The starting design is an antibody Fv, modelled against a helix-turn-helix transcriptional regulator from an unclassified Leisingera, possibly just one domain of it.

Target: MQTGDLAALSGRSVPTFNREFRRIFGASPAQWRKQRKLDQAKGLLENTREAVTGIGLAVGYDSTSHFISAFKKQFGMTPGQFRAAIAAADP

Starting design: VH: QVQLVQSGAEVKKPGESVKVSCKASGYTFTNYFMHWVRQAPGQGLEWMGWIFFDNGVTQYNEKFKGRVTITADKSTSTAYMELSSLRSEDTAVYYCARARFGLGYWGQGTTVTVSS VL: DIQMTQSPSSLSASVGDRVTITCKASQNVNSYVAWYQQKPGKAPKLLISSYNKLQSGVPSRFSGSGSGTDFTLTISSLQPEDFATYFCQQAKDYPYTFGQGTKVEIK

Here is the predicted structure of the unmutated complex.
Amino acid sequence: MQTGDLAALSGRSVPTFNREFRRIFGASPAQWRKQRKLDQAKGLLENTREAVTGIGLAVGYDSTSHFISAFKKQFGMTPGQFRAAIAAADP
Amino acid sequence: QVQLVQSGAEVKKPGESVKVSCKASGYTFTNYFMHWVRQAPGQGLEWMGWIFFDNGVTQYNEKFKGRVTITADKSTSTAYMELSSLRSEDTAVYYCARARFGLGYWGQGTTVTVSS
Amino acid sequence: DIQMTQSPSSLSASVGDRVTITCKASQNVNSYVAWYQQKPGKAPKLLISSYNKLQSGVPSRFSGSGSGTDFTLTISSLQPEDFATYFCQQAKDYPYTFGQGTKVEIK
């Protein structure tokens, strides 16, 4: 659901919605959507054994390198490193 | 409990298309991939592709890219696989399989026979 | 494509035997290997994921081991219901590929 859809449902203009959204959530709607995509990817890495490239594609990245960079920026490690750390922690 | 129920057997001629359905029950609509895998008579398993139900994103085995289309209808919890320009070597049992930690849930299979 | 080569292609065994099936990948697949059982006329059944993770409801006589390119499925004491064909599968890279299968038959 895009920002414009949420603004329309609430009866607000897009600029007013963005300002109130940022005040409440501490991030813009666009930043929040990016964080949600990466949270979804983290969940898929934890709960599936699908290839990393496929997970990036499924959550909306056209470029695996962009996915890896964004994931590392948000979680402090690459998707591959994250999955390896989970596997090492699972006795 | 997840169950996957596929459409019935098909008999086709070379050059035709086939569309196989796979209805999921007990399915959660988020964070799941539906795979399609086929098995020719007396042969091993061949992965065809997947669809991510959340947004309809697909990944195909390049062997079938251009001939295979995988779609989903979230309102009916049904995935579809369409294979076009059929050849005799496309004779196989076609399975849908739901992934989580590997392909843990499989449909019963749909036999597609391509004969002249 | 990553080829998965199983050995043997078939074997004969008796109830109670220890059975070992191997699978060799043409490239490193890390730990991204699954094992399936298939009986005639039935869909495959997932036994093991992530090379050694036993799936819920699968008897503990099944185990997986290996790393990198060499993987093994072991049945510690073969039971009558274990006579089937077994497949390995890699999920490291696309296209996902399966081994050619190992048929386990009654001796």
């Amino acid at each position: 659901m895009q920002t414009g859809d949420l603004a329309a449902l609430s009866g607000r203009s897009v600029p007013t919605f963005n300002r109130e959204f940022r005040r409440i959530f501490g991030a813009s709607p666009a930043q929040w959507r990016k964080q949600r995509k990466l949270d979804q990817a983290k969940g898929l890495l934890e709960n599936t054994r699908e290839a990393v490239t496929g997970i990036g594609l499924a959550v909306g990245y056209d470029s695996t390198s962009h996915f890896i960079s964004a994931f590392k920026k948000q979680f402090g490690m690459t998707p591959g490193q994250f999955r390896a750390a989970i596997a090492a922690a699972d006795p | 409990q997840v169950q996957l129920v596929q459409s019935g057997a098909e008999v086709k001629k070379p050059g035709e298309s086939v569309k196989v359905s796979c209805k999921a029950s007990g399915y959660t609509f988020t964070n799941y991939f539906m795979h399609w895998v086929r098995q020719a008579p007396g042969q091993g398993l061949e992965w065809m592709g997947w669809i991510f139900f959340d947004n309809g994103v697909t990944q195909y085995n390049e062997k079938f890219k251009g001939r295979v289309t995988i779609t989903a209808d979230k309102s009916t919890s049904t995935a579809y696989m369409e294979l076009s320009s059929l050849r005799s070597e496309d004779t196989a049992v076609y399975y849908c399989a739901r992934a989580r930690f590997g392909l843990g849930y499989w449909g019963q299979g749909t036999t597609v026979t391509v004969s002249s | 494509d990553i080829q998965m080569t199983q050995s043997p292609s078939s074997l004969s065994a008796s109830v109670g035997d220890r059975v070992t099936i191997t699978c060799k990948a043409s490239q490193n697949v890390n730990s991204y290997v699954a094992w399936y059982q298939q009986k005639p006329g039935k869909a495959p059944k997932l036994l093991i994921s992530s090379y050694n993770k036993l799936q819920s409801g699968v008897p503990s006589r099944f185990s997986g081991s290996g790393s990198g390119t060499d993987f093994t499925l072991t049945i510690s004491s073969l039971q009558p219901e274990d006579f089937a064909t077994y497949f390995c599968q890699q999920a490291k890279d696309y296209p996902y590929t399966f081994g050619q299968g190992t048929k386990v038959e009654i001796k």

Numbering runs sequentially along each chain. All structures and binding effects here come from computation, not experiment.

The heavy chain covers target helix residues Q40, L44, G54, L57 and A58, while both chains meet the loop around R49, E50 and A51. Each variant is compared with the reference, the best design so far.

## Variant 1

Q: Heavy-chain H35, N55 and R100 hydrogen-bond to target E50, the A58 backbone and the R49 backbone, respectively; heavy-chain F101 rests on N47 and R49. What does H35→F + N55→G + R100→T + F101→I do?

A: Predicted binding is far weaker, with no reliable pose. Phenylalanine cannot replace histidine's hydrogen bond, one possible cause among several.

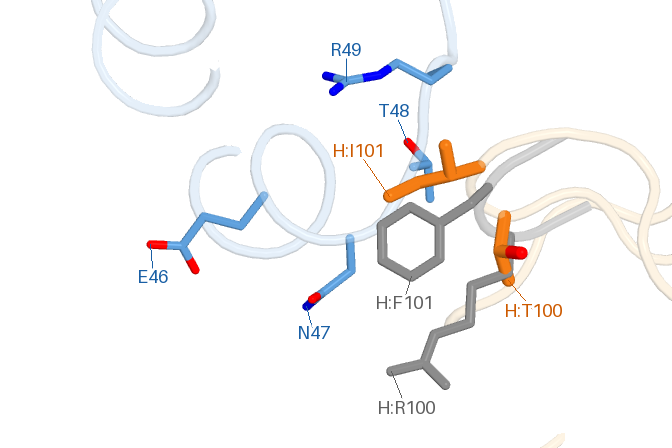
Heavy-chain F101→I and R100→T near target N47 and R49, with old side chains gray, new ones orange and target residues blue. The close-ups each come from a single predicted structure, whose polar contacts are dashed; only those that persist from model to model count as bonds in the text.

## Variant 2

Q: Heavy-chain F52 lies against target L44 and A58; light-chain Y96 hydrogen-bonds to E50 and the A51 backbone. How does heavy-chain F52→I + light-chain Y96→M fare?

A: The calculation strongly disfavors it and finds no convincing placement. Losing both aromatic rings may leave the interface poorly filled.

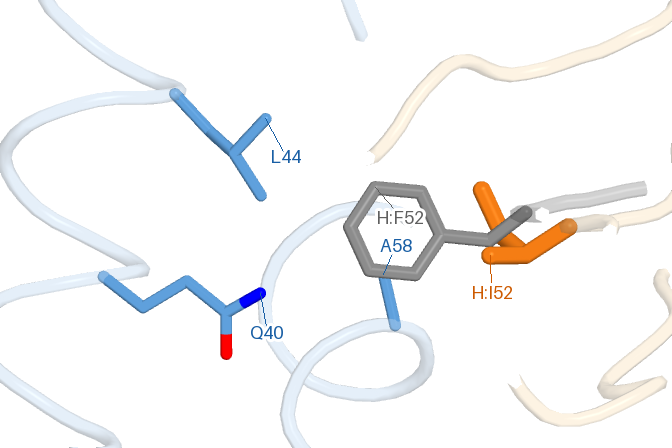
Heavy-chain F52→I near target Q40, L44 and A58.

## Variant 3

Q: Heavy-chain N31 hydrogen-bonds to target Q40, and heavy-chain F33 covers L44, E50 and A58. What follows from N31→L + F33→L?

A: The pair is predicted to destabilize the complex greatly, leaving the pose uncertain. Leucine offers neither a polar amide nor a broad ring; either loss could matter.

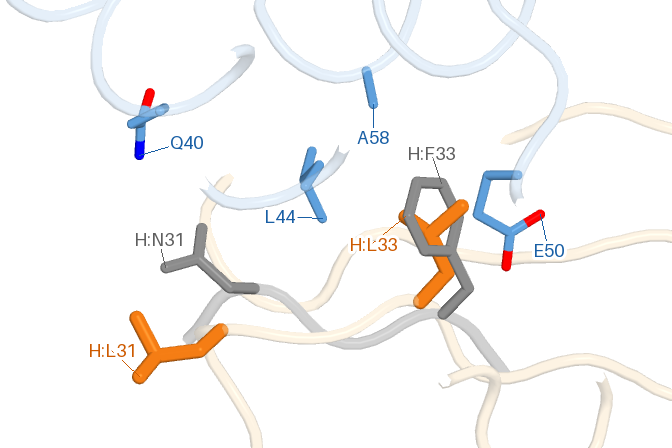
Heavy-chain F33→L and N31→L near target Q40, L44, E50 and A58.

## Variant 4

Q: Heavy-chain H35 bonds to target E50 and D54 grazes Q40. Light-chain K53 salt-bridges to target D90, and A91 brushes R49 and A51. What about heavy-chain H35→N + D54→V with light-chain K53→N + A91→V?

A: Predicted binding is much weaker, and no dependable pose emerges. Asparagine may fall short of E50 and cannot form a salt bridge, but no swap is isolated.

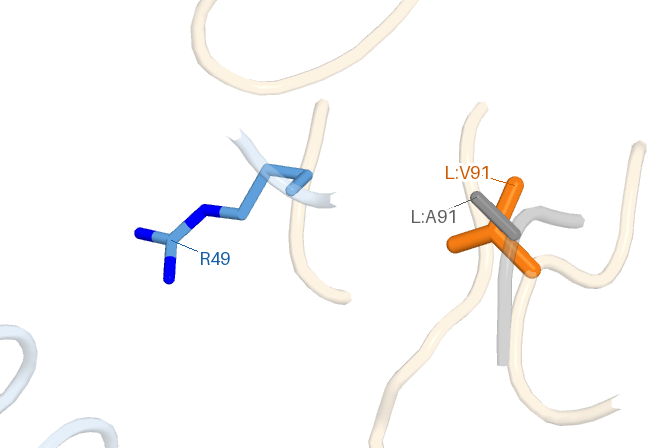
Light-chain A91→V beside target R49.

## Variant 5

Q: Heavy-chain F29 has no lasting target contact, and light-chain A91 only skims R49 and A51. What does heavy-chain F29→S + light-chain A91→H change?

A: Predicted binding is stronger, making this the reference. H91 lies against target R49 and hydrogen-bonds to its backbone, plausibly filling spare room. S29 makes no steady contact, though it could contribute indirectly.

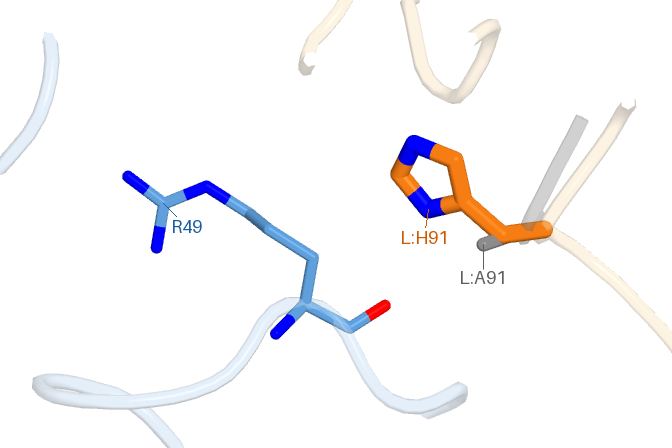
Light-chain A91→H beside target R49.

## Variant 6

Q: Heavy-chain F33 now touches target L44, E50, I55 and A58, while heavy-chain T58 grazes L57. How does F33→Y + T58→I compare?

A: It is heavily disfavored by the calculation. Y33 gains a hydrogen bond to the target G54 backbone but loses I55, and I58 has no steady contact. The hydroxyl may crowd a snug site, though the contacts hardly explain so large a drop.

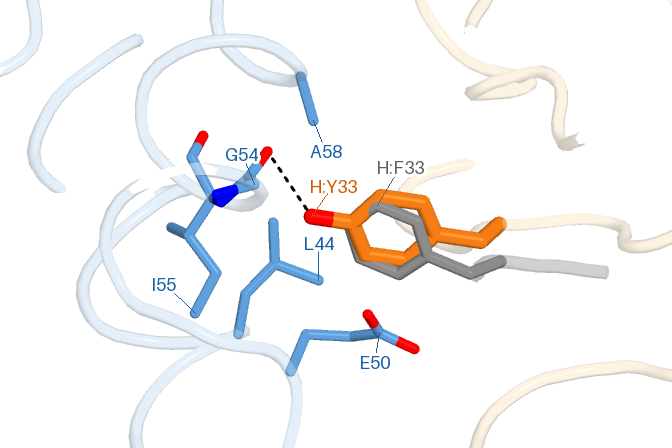
Heavy-chain F33→Y among target L44, E50, G54, I55 and A58.

## Variant 7

Q: Light-chain S50 hydrogen-bonds to target R49, and light-chain Y96 to E50 and the A51 backbone. What comes of S50→G + Y96→R?

A: Predicted binding weakens. R96 salt-bridges to target E50 and bonds to the R49 backbone, but leaves A51, while G50 scarcely reaches R49. The new charge pair apparently cannot offset the losses.

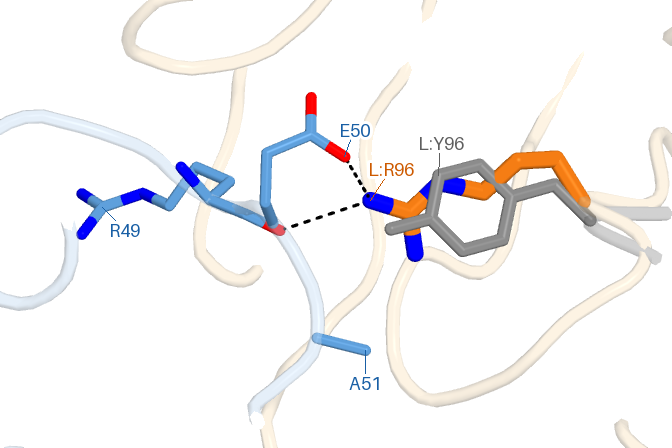
Light-chain Y96→R near target R49, E50 and A51.

## Variant 8

Q: Heavy-chain D54 now hydrogen-bonds to target Q40, and heavy-chain R100 pairs backbones with R49. What is the effect of D54→I + R100→W?

A: These swaps are predicted to destabilize the complex. Both bonds disappear, perhaps costing more than is gained as W100 settles on target N47 and light-chain S49 engages R49.

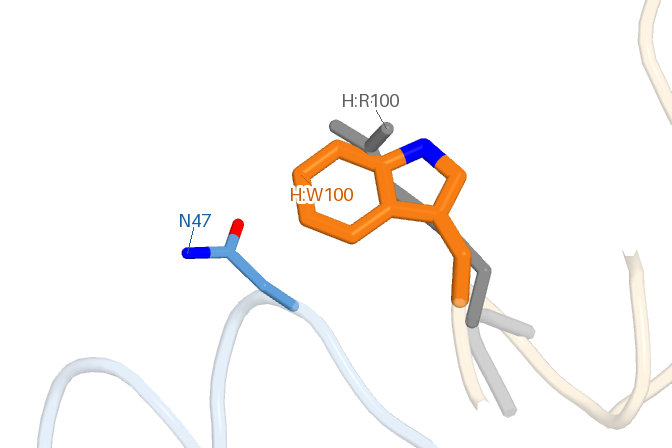
Heavy-chain R100→W beside target N47.

## Variant 9

Q: Heavy-chain F33 and F52 flank target L44 and A58; light-chain S50 and Y96 bond to R49 and E50, respectively. What about heavy-chain F33→Y + F52→W with light-chain S50→L + Y96→R?

A: Predicted binding is far weaker, without a trustworthy pose. Larger rings may overfill the helical patch, although the light-chain swaps could equally be responsible.

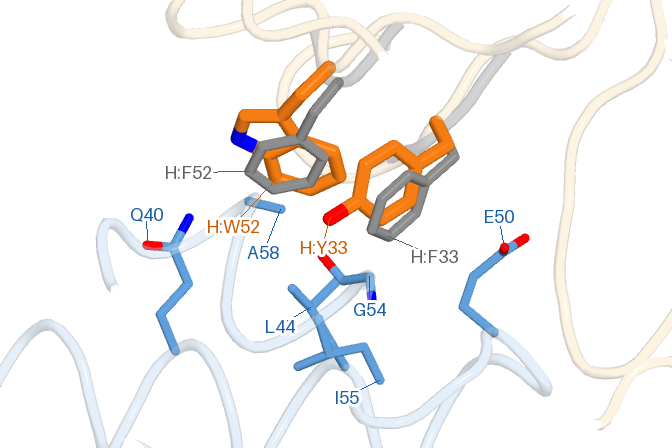
Heavy-chain F33→Y and F52→W, overlaid on the reference pose, near target Q40, L44, E50 and A58.

## Variant 10

Q: Heavy-chain R100 and F101 meet target R49, with F101 also on N47. Light-chain Y32 touches target R83, and Y96 holds E50 and A51. How does heavy-chain R100→Y + F101→Y with light-chain Y32→E + Y96→W fare?

A: The calculation favors it, and it becomes the reference. Y101 keeps its packing, hydrogen-bonds to target N47 and pairs backbones with N47 and R49. W96 rests on E50, Y100 grazes N47, and E32 has no steady contact. Light-chain S49 gains a bond to R49 as H91 loses its own. A better fit around the loop is plausible, but no single swap can be credited.

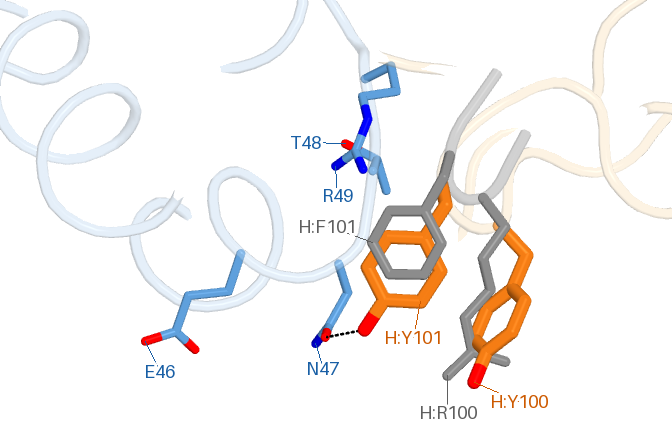
Heavy-chain F101→Y and R100→Y near target N47, T48 and R49.

## Variant 11

Q: Light-chain S49, a framework residue, touches and hydrogen-bonds to target R49. What does S49→Q do?

A: Predicted binding is essentially unchanged, so the reference stays. Glutamine keeps those contacts, though heavy-chain Y101 loses its backbone bond to R49. Either neutral polar side chain seems adequate.

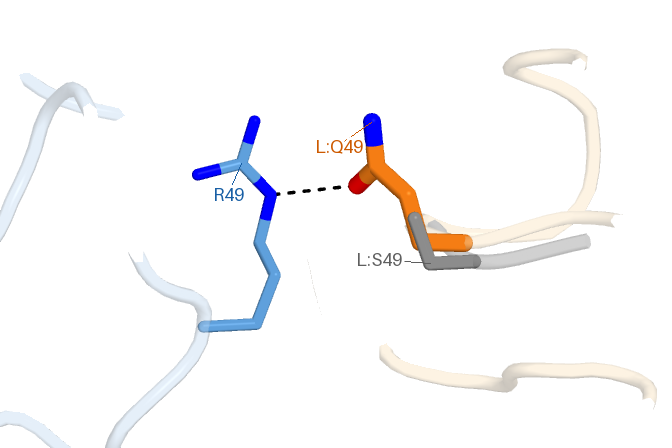
Light-chain S49→Q beside target R49.

## Variant 12

Q: Light-chain H91 leans on target R49. What happens with H91→D?

A: It is predicted to destabilize the complex. D91 forms a salt bridge with R49, but heavy-chain Y101 loses contact with that arginine and light-chain S49 loses its hydrogen bond to it. The surrounding fit seems worth more than the charge pair.

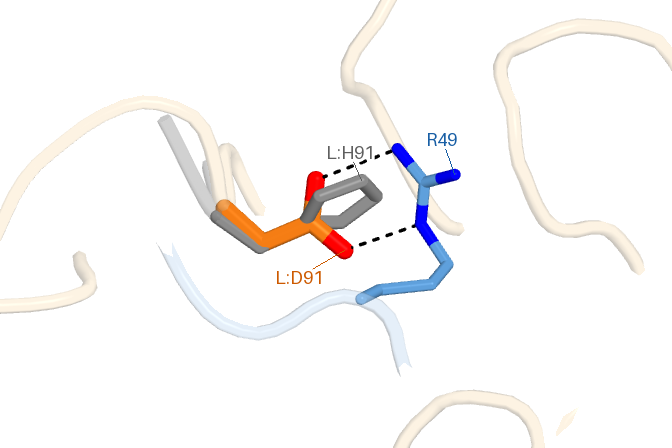
Light-chain H91→D beside target R49.

## Variant 13

Q: Heavy-chain V57 sits against target L57 and A58. How does V57→L compare?

A: Predicted binding is weaker. The new leucine keeps target L57, but both it and heavy-chain W50 lose A58, despite gains elsewhere at G54 and R49. Compact valine probably fits this helix better.

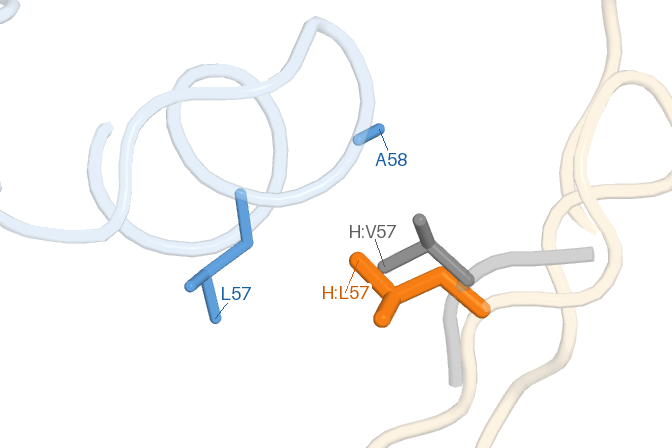
Heavy-chain V57→L near target L57 and A58.

## Variant 14

Q: Heavy-chain A99 touches target T48. What follows from A99→D?

A: The swap is predicted to stabilize the complex and is carried into the reference. D99 rests on target T48 and E50 and hydrogen-bonds to the R49 and E50 backbones. Backbone NH groups suit a carboxylate, which likely outweighs repulsion from E50 and the loss of heavy-chain Y101's backbone bond to R49.

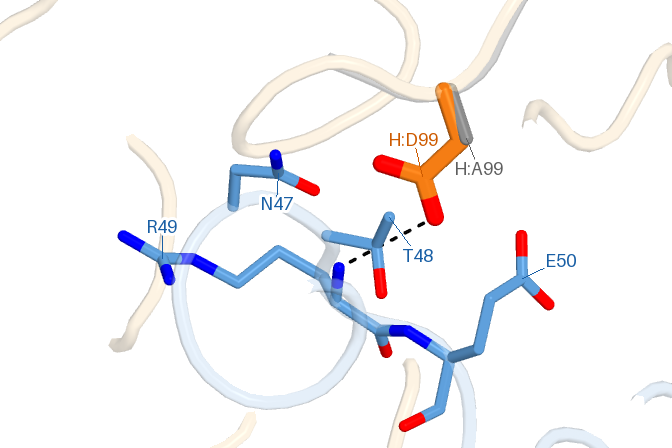
Heavy-chain A99→D near target T48, R49 and E50.

## Variant 15

Q: Heavy-chain N31 bonds to target Q40, H35 to E50, and D99 to the loop backbone; light-chain K92 brushes A51. What about heavy-chain N31→I + H35→F + D99→R with light-chain K92→R?

A: The calculation disfavors it sharply and yields no credible pose. The heavy-chain swaps all remove hydrogen-bonding partners, and arginine probably cannot substitute for aspartate against backbone NH groups.

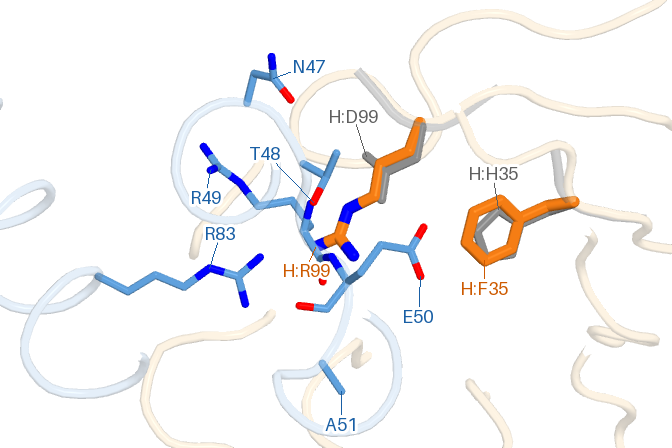
Heavy-chain D99→R and H35→F, overlaid on the reference pose, near target T48, R49 and E50.

## Variant 16

Q: Heavy-chain D99 holds the target loop backbone, and Y101 covers N47 and R49. Light-chain K92 grazes target A51, while W96 touches R49 and E50. What does heavy-chain D99→A + Y101→L with light-chain K92→D + W96→Y do?

A: Predicted binding declines. A99 loses the backbone bonds, L101 keeps N47 but leaves R49, and D92 still only grazes A51. Y96 regains bonds to E50 and A51, seemingly too little compensation.

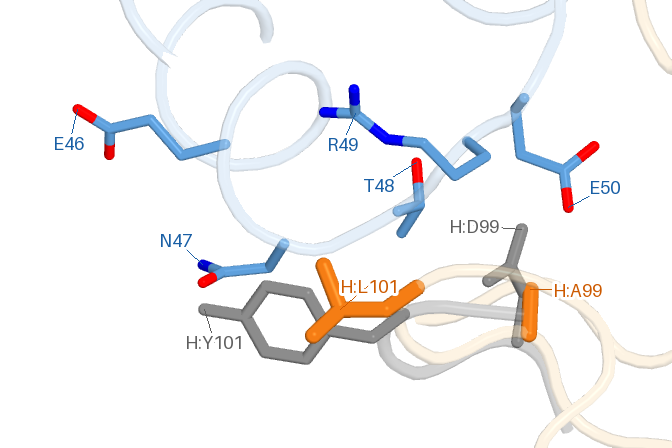
Heavy-chain Y101→L and D99→A near target N47, R49 and E50.

## The final design

Variant 14 is best overall, with a confidently modelled interface and far stronger predicted binding than the start. It carries heavy-chain F29→S + A99→D + R100→Y + F101→Y and light-chain Y32→E + A91→H + Y96→W.

Final design: VH: QVQLVQSGAEVKKPGESVKVSCKASGYTSTNYFMHWVRQAPGQGLEWMGWIFFDNGVTQYNEKFKGRVTITADKSTSTAYMELSSLRSEDTAVYYCARDYYGLGYWGQGTTVTVSS VL: DIQMTQSPSSLSASVGDRVTITCKASQNVNSEVAWYQQKPGKAPKLLISSYNKLQSGVPSRFSGSGSGTDFTLTISSLQPEDFATYFCQQHKDYPWTFGQGTKVEIK

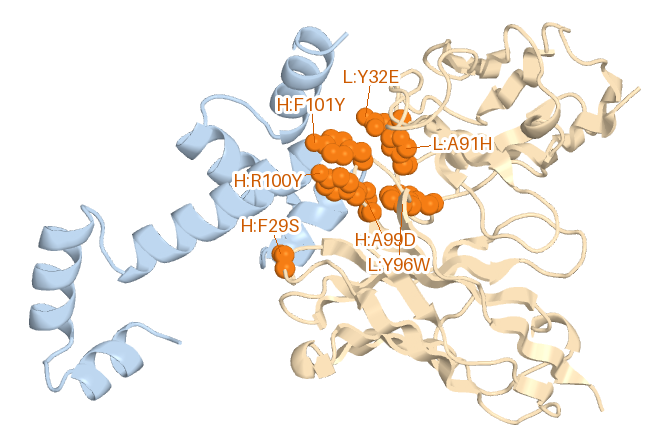
The final complex, with the target pale blue, the binder pale orange and side chains changed from the start as orange spheres.

## What this target wants

On the target's helical patch of L44, G54, L57 and A58, the predictions favor close nonpolar packing from heavy-chain F33, W50, F52 and compact V57. Polar heavy-chain N31 and D54 meet target Q40 at its edge.

At the target's N47–A51 loop, they favor aspartate at heavy-chain 99 for backbone bonding, with heavy-chain H35 and light-chain Y94 bonding to E50. Rings at heavy-chain 101 and light-chain 91 and 96 surround R49, alongside a neutral polar residue at light-chain 49.

The calculations discourage lengthening heavy-chain V57 to leucine or trading packing for a salt bridge, as at light-chain 91. Replacing heavy-chain F33, H35 or F52 also looks risky, although those swaps were only tried in combinations.